# Side-chain changes in a nanobody against a winged helix-turn-helix protein

The target was a winged helix-turn-helix domain-containing protein from Actinomycetes, possibly just one domain of it.

Target sequence: MLPENDDDDVGPHPDIRPGAPTPLYEQVADLIEARVRAGELKVESRLPAERDLRDYYGVAYVTIRRAMEILRERGTVQTVHGRGTFVVRMPRSK

Starting nanobody: QVQLQESGGGLVQPGGSLRLSCAASGRLSRTDEMSWFRQAPGKEREFVATAIWGIAFTFYADSVQGRFTVSRDNAKNTVYLQMNSLKPEDTAVYYCAISRRLPSGRYERYWGQGTQVTVSS

Co-folded model of the target and the binder:
């Protein structure tokens, strides 16, 4: 049964605040950048696939897609066809 | 309920290597976070590294980046911490932890008993 194969029975990541004024896609982008600034995700490391990020953050797939667009626009990540999305630059401090 | 058993600690000279193991009993969820923390005498417990059980996503404290590597073995329900280029300041009790996300979005956390790592001449 397809719904029983789903592992979406958990809430969103604890650092996601659905009621905050900041849009969820911006919250996801900010969380990823915070890990890069903290040295926890290294420049040149590969991010998980968007489906995996959806499951990890516990948000809608379209939210992850918009978050990745924001990260690409900021220059923090680059998507390389056939190879995935990589952290390519240290984000500026907030 | 999940139970954790760490192993692999010991005494090693500076520049040496150790591999810690954390075996989990019970079923692990894809989003379970398997983390290593450490606590030196007189200091607060600090984050070292995390692997997500079913997702290729790992995080490291800046102080260990490039020297420590976290990995997992699905068949053995085990996560490893490979520690290379060890320094005296790495001396601590190392703890394995699982953080399991509840439907509310809060974590439920389980701790191991710890394994001593001593880096000394």
């Amino acid at each position: 049964m397809l719904p029983e194969n789903d592992d979406d029975d958990v809430g969103p990541h604890p650092d996601i605040r659905p009621g905050a004024p900041t849009p969820l896609y911006e919250q996801v982008a900010d969380l990823i950048e915070a890990r890069v600034r903290a040295g926890e995700l290294k420049v040149e490391s590969r991010l998980p696939a968007e489906r995996d990020l959806r499951d990890y953050y516990g948000v809608a797939y379209v939210t992850i897609r918009r978050a990745m667009e924001i990260l690409r626009e900021r220059g923090t990540v680059q998507t390389v066809h056939g190879r995935g999305t990589f952290v390519v630059r240290m984000p500026r401090s907030k | 309920q999940v139970q954790l058993q760490e192993s692999g600690g010991g005494l090693v000279q500076p520049g040496g290597s150790l591999r810690l193991s954390c075996a989990a009993s019970g079923r692990l969820s894809r989003t379970d976070e398997m983390s290593w923390f450490r606590q030196a005498p007189g200091k607060e417990r600090e984050f070292v590294a995390t692997a997500i059980w079913g997702i290729a996503f790992t995080f490291y404290a800046d102080s260990v980046q490039g020297r420590f590597t976290v990995s997992r073995d699905n068949a053995k329900n085990t996560v490893y911490l490979q520690m290379n280029s060890l320094k005296p300041e790495d001396t601590a009790v190392y703890y394995c932890a699982i953080s399991r996300r509840l439907p509310s979005g809060r974590y439920e956390r389980y701790w191991g008993q710890g394994t001593q790592v001593t880096v000394s001449s």

The site combined helical target residues, including Arg35, Asp52, Leu53, Asp55 and Tyr56, with loops around Val10 to Pro14, Gly39 to Lys42, and Pro48. Numbering runs sequentially along each chain, without an antibody scheme, and all changes are in the binder. The structures were computed, so every effect on binding is a prediction rather than a measurement.

## 1. Candidate F59Y

The prediction for F59Y was a large setback. Binder Phe59, in CDR2, had packed against target Arg35, Leu41 and Tyr56, but tyrosine gave no reliable pose. Its added hydroxyl may have been hard to accommodate there.

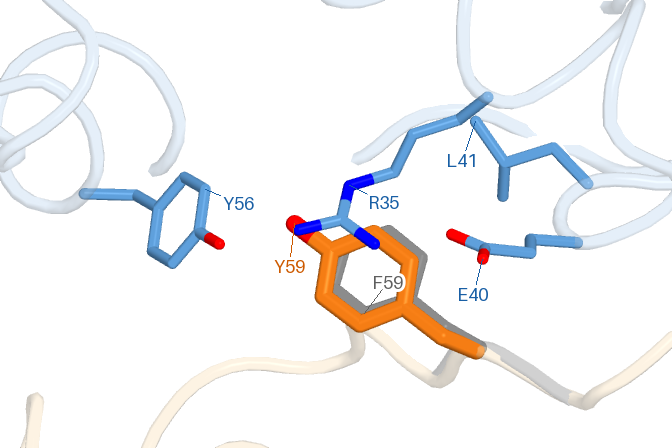
F59Y overlaid on the earlier pose near target Arg35, Leu41 and Tyr56, with the old side chain gray, the new one orange and target residues blue. Here and below, any dashes link polar atoms that lie close in one sampled model; a bond that most other predictions lack is treated as absent in the text.

## 2. Candidate R101E

When R101E was put into CDR3, predicted affinity fell sharply. Arginine had lain against target Val10, Pro12 and His13 and hydrogen-bonded to the backbone of target Tyr56. Glutamate, shorter and unable to donate that bond, left the placement uncertain.

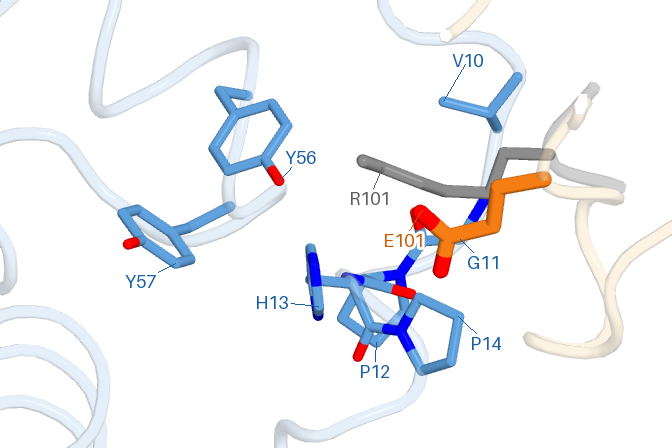
R101E overlaid on the earlier pose near target Val10, Pro12, His13 and Tyr56.

## 3. Candidate E33M and F59D

With E33M and F59D, affinity was expected to decrease greatly. No dependable complex emerged. Methionine could not reproduce the hydrogen bond from CDR1 Glu33 to target Tyr56, and aspartate replaced a packing ring with a charge. Either could have been responsible.

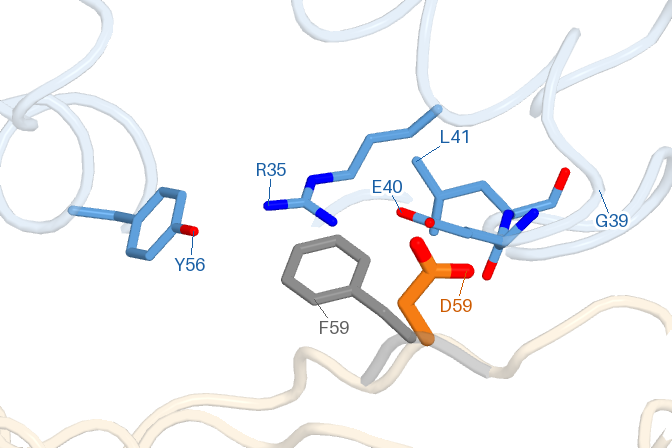
F59D overlaid on the earlier pose near target Arg35, Leu41 and Tyr56.

## 4. Candidate L102F

L102F was a predicted improvement and was carried forward. In CDR3, Leu102 had shared a backbone hydrogen bond with target Gly11, whereas phenylalanine only grazed target Val10 and Gly11. Binder Arg101, however, gained a hydrogen bond to that glycine's backbone and packing against target Pro14, suggesting an indirect benefit.

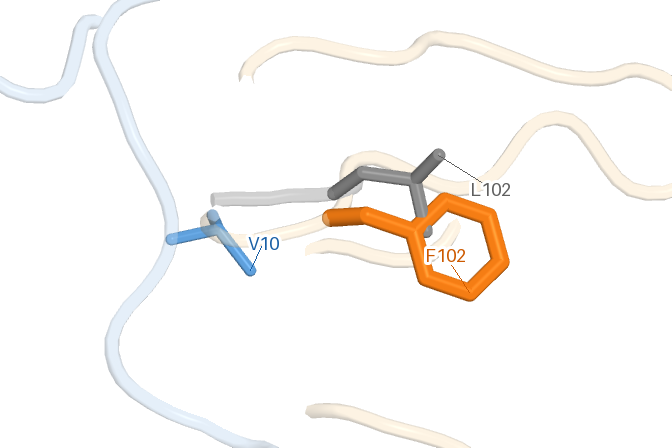
L102F beside target Val10.

## 5. Candidate S29E and I55E

Introducing S29E and I55E lowered modelled affinity steeply. CDR1 Ser29 had brushed target Asp7, while CDR2 Ile55 had packed against target Pro48, Asp52 and Tyr56. The pair yielded no trustworthy pose, perhaps because both brought negative charge toward aspartates.

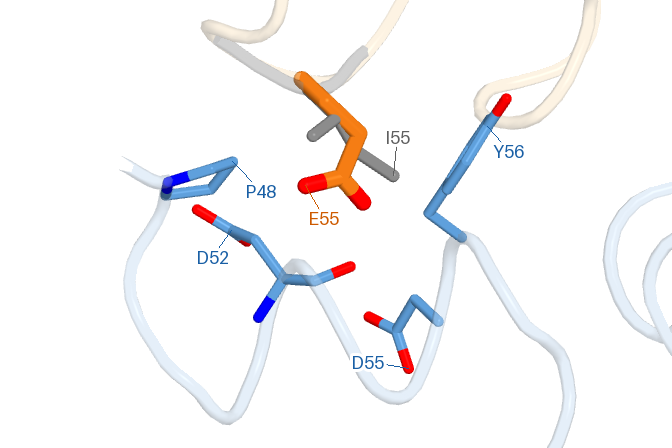
I55E overlaid on the earlier pose near target Pro48, Asp52, Asp55 and Tyr56.

## 6. Candidate R101S and F102L

Given R101S and F102L, binding was predicted to weaken greatly, and no convincing pose remained. Restoring Leu102 undid the earlier gain, but the starting design had docked with that leucine. Suspicion therefore fell on serine, probably too short to bridge target Gly11 and Tyr56 as arginine had.

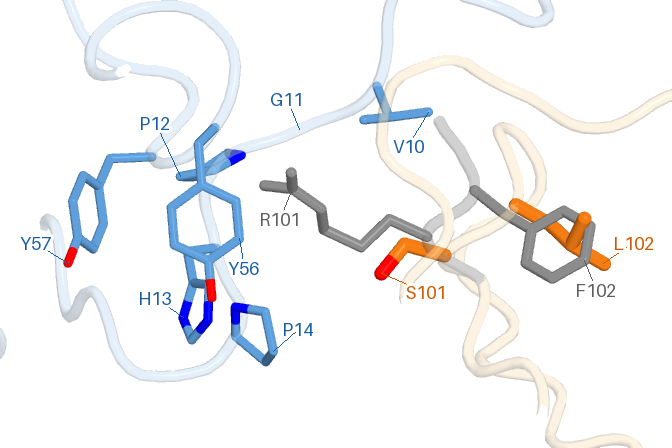
R101S and F102L overlaid on the earlier pose near target Val10 to Pro14 and Tyr56.

## 7. Candidate S29R and F57W

The computed verdict on S29R and F57W was an improvement, and both were kept. Arg29 went beyond serine's light touch, packing against target Asn5 and Asp7 and hydrogen-bonding to the Asn5 backbone. In CDR2, Trp57 retained phenylalanine's contacts with target Leu41, Pro48, Leu53 and Tyr56 and added Leu47 and Tyr57. The larger ring plausibly filled this hydrophobic patch better, although neither change was tested alone.

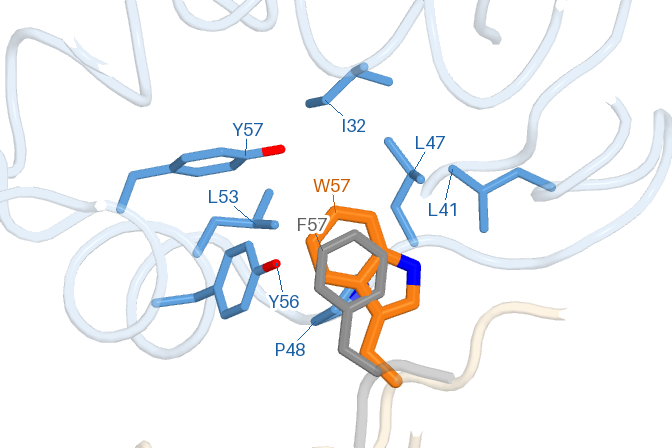
F57W among target Leu41, Leu47, Pro48, Leu53, Tyr56 and Tyr57.

## 8. Candidate R27S and I55V

When R27S and I55V went in, predicted affinity dropped far below that of the best design so far. CDR1 position 27 lost its salt bridge to target Asp6. Valine, one carbon smaller than isoleucine, kept target Asp52 but lost Pro48 and Tyr56. Binder Trp57, Gln65 and Arg101 also shed contacts, so the damage appeared to spread.

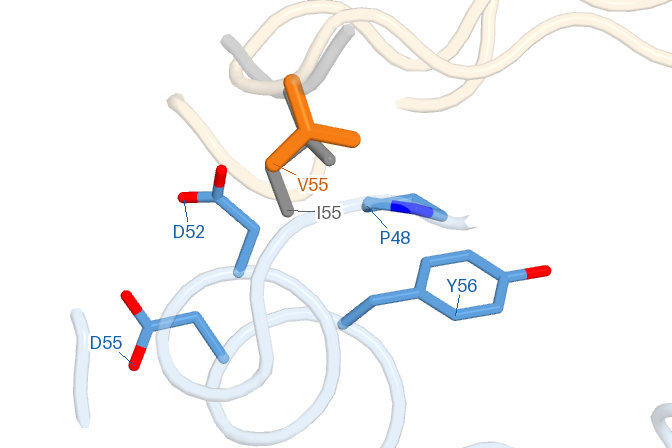
I55V near target Pro48, Asp52 and Tyr56.

## 9. Candidate W57V and P103Y

With W57V and P103Y, a large decrease in affinity was expected. Val57 reached target Pro48, Asp52 and Tyr56 but lost the leucines and Tyr57. CDR3 Tyr103 packed against target Asp9, which proline had only skimmed. Binder Arg30 and Glu33 lost their bonds to target Asp52 and Tyr56, respectively. New contacts elsewhere, including a salt bridge from binder Arg29 to target Asp6, apparently could not compensate.

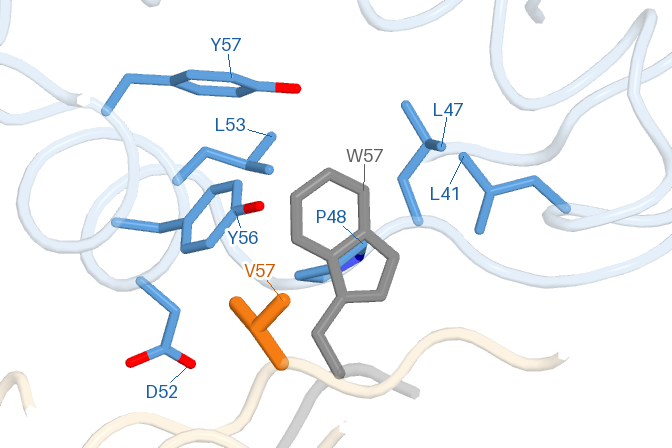
W57V near target Leu41, Leu47, Pro48, Leu53 and Tyr56.

## 10. Candidate R29K

R29K was predicted to be roughly neutral, and Arg29 stayed. Lysine kept the charge but made no lasting target contact, suggesting that arginine's contacts with target Asn5 and Asp7 contributed little.

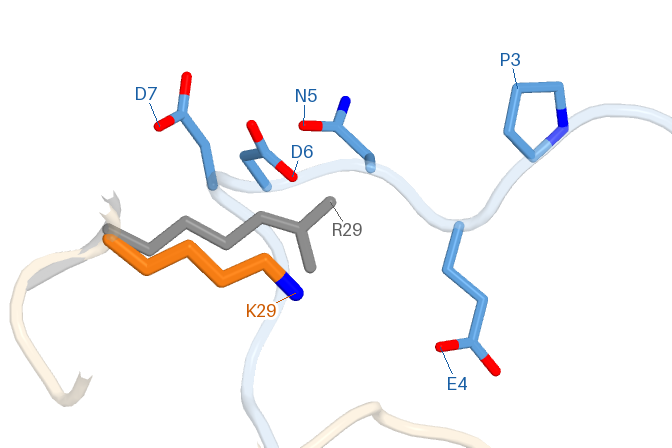
R29K beside target Pro3 to Asp7.

## 11. Candidate R30Y

Putting R30Y into CDR1 reduced modelled affinity. Arginine had formed salt bridges with target Asp52 and Asp55, plus a backbone hydrogen bond with Asp7. Tyrosine hydrogen-bonded to Asp52 and packed against Asp55, but a neutral ring was probably a poorer partner for two carboxylates.

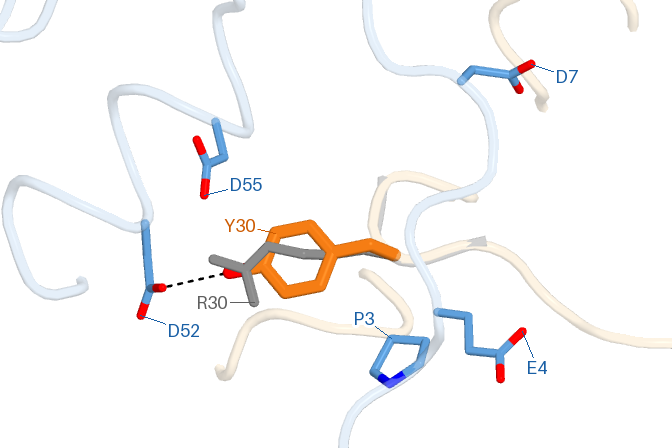
R30Y near target Asp7, Asp52 and Asp55.

## 12. Candidate I52Y and I55N

Given I52Y and I55N, affinity was expected to fall greatly. Both CDR2 isoleucines had rested against target Tyr56, and the variant could not be placed reliably. Added bulk at 52, added polarity at 55, or both may have disrupted that packing.

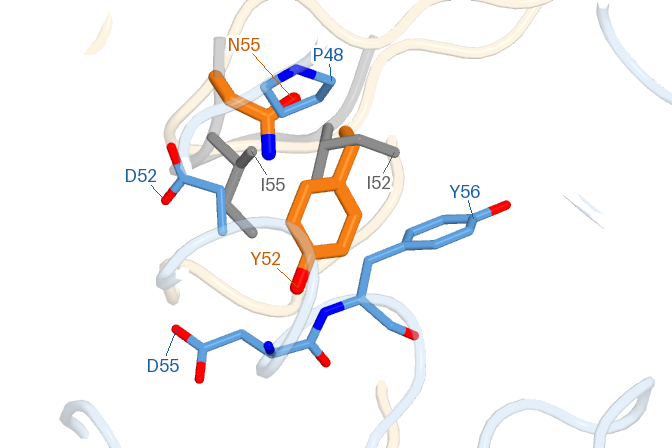
I52Y and I55N near target Pro48, Asp52, Asp55 and Tyr56.

## 13. Candidate R29Y

The prediction for R29Y was essentially no change, and Arg29 again stayed. Tyrosine traded contacts with target Asn5 and Asp7 for packing against Leu2. Such tolerance hinted that Trp57 had mattered more in candidate 7.

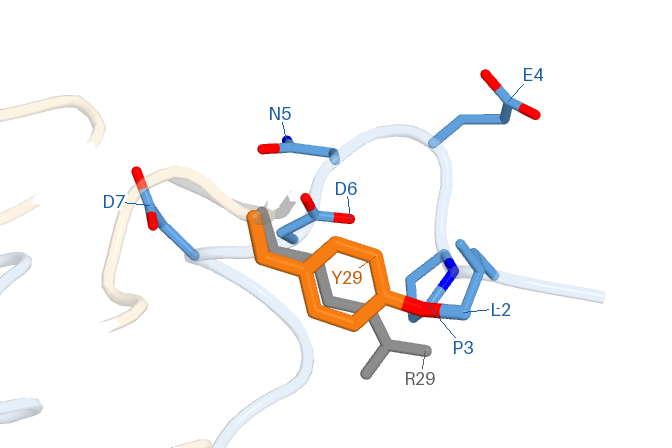
R29Y beside target Leu2 to Asp7.

## 14. Candidate I52L and R101L

When I52L and R101L were introduced, predicted affinity fell. Leu52 still packed against target Tyr56, but Leu101 kept only target Pro14, losing arginine's other packing and its hydrogen bonds to the target backbone. The pose shifted: binder Arg30 exchanged both salt bridges for bonds to the target's Asp8 and Gly11 backbone, and binder Glu33 lost its bond to target Tyr56. The two changes could not be judged separately.

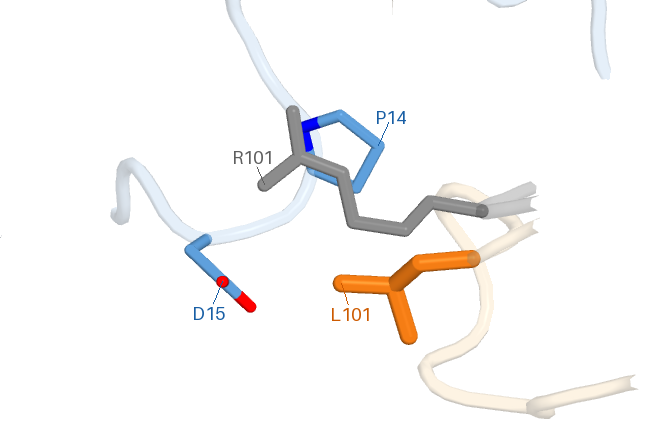
R101L near target Pro14 and Asp15, with the old binder overlaid on the new pose.

## 15. Candidate W57R

With W57R, binding was expected to become much weaker. Tryptophan had covered target Leu41, Leu47, Pro48, Leu53, Tyr56 and Tyr57, whereas arginine produced no credible pose. A flexible, charged side chain presumably suited this hydrophobic surface poorly.

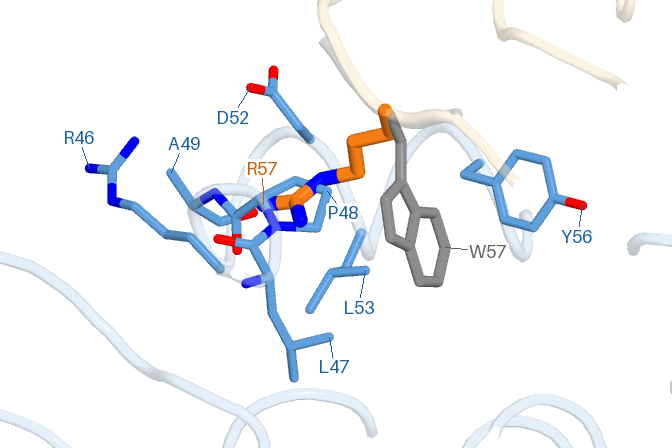
W57R overlaid on the earlier pose near target Leu47, Pro48, Leu53 and Tyr56.

## 16. Candidate F59W and R100Q

F59W with R100Q was a predicted improvement, and both were retained. Trp59 preserved packing against target Arg35, Leu41 and Tyr56 and added Glu40. CDR3 position 100 had no persistent target contact before or after. The broader ring offered a plausible explanation, but an indirect effect of glutamine could not be excluded.

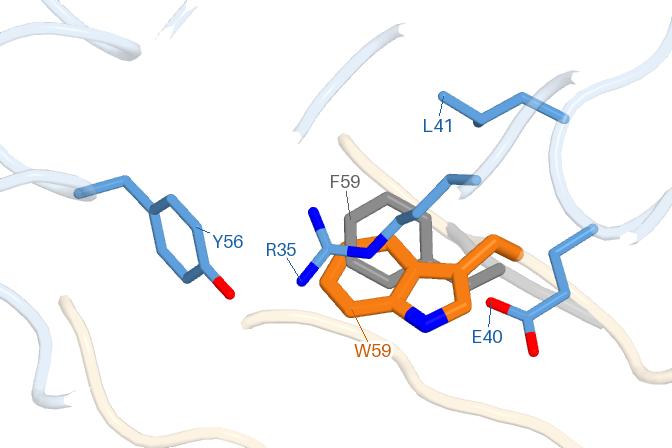
F59W among target Arg35, Glu40, Leu41 and Tyr56.

## What the predictions favor

Candidate 16 was the best overall, with predicted binding far better than at the start and a confidently modelled interface. It carried S29R, F57W, F59W, R100Q and L102F.

Final sequence: QVQLQESGGGLVQPGGSLRLSCAASGRLRRTDEMSWFRQAPGKEREFVATAIWGIAWTWYADSVQGRFTVSRDNAKNTVYLQMNSLKPEDTAVYYCAISQRFPSGRYERYWGQGTQVTVSS

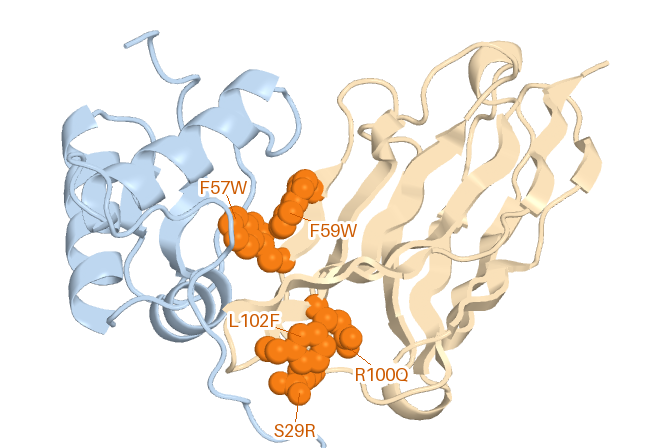
The final complex, with the target pale blue, the binder pale orange and side chains that differ from the start as orange spheres.

The predictions favored a hydrophobic CDR2 face around target Tyr56: isoleucines at binder positions 52 and 55, and large aromatics at 57 and 59. Both tryptophans arrived with partner changes, so their individual contributions remained inferred.

Around that core, the models preferred binder Arg30 against target Asp52 and Asp55, binder Glu33 hydrogen-bonded to target Tyr56, and binder Arg101 linking the target backbone at Gly11 and Tyr56, apparently helped by neighboring Phe102. Binder position 29 accepted arginine, lysine or tyrosine about equally.

The predictions argued against tyrosine at 59, arginine at 57, and replacing Arg30 or Arg101. Paired changes also cautioned against small or polar side chains at 55, 57 and 59, and against adding negative charge near the target's aspartates.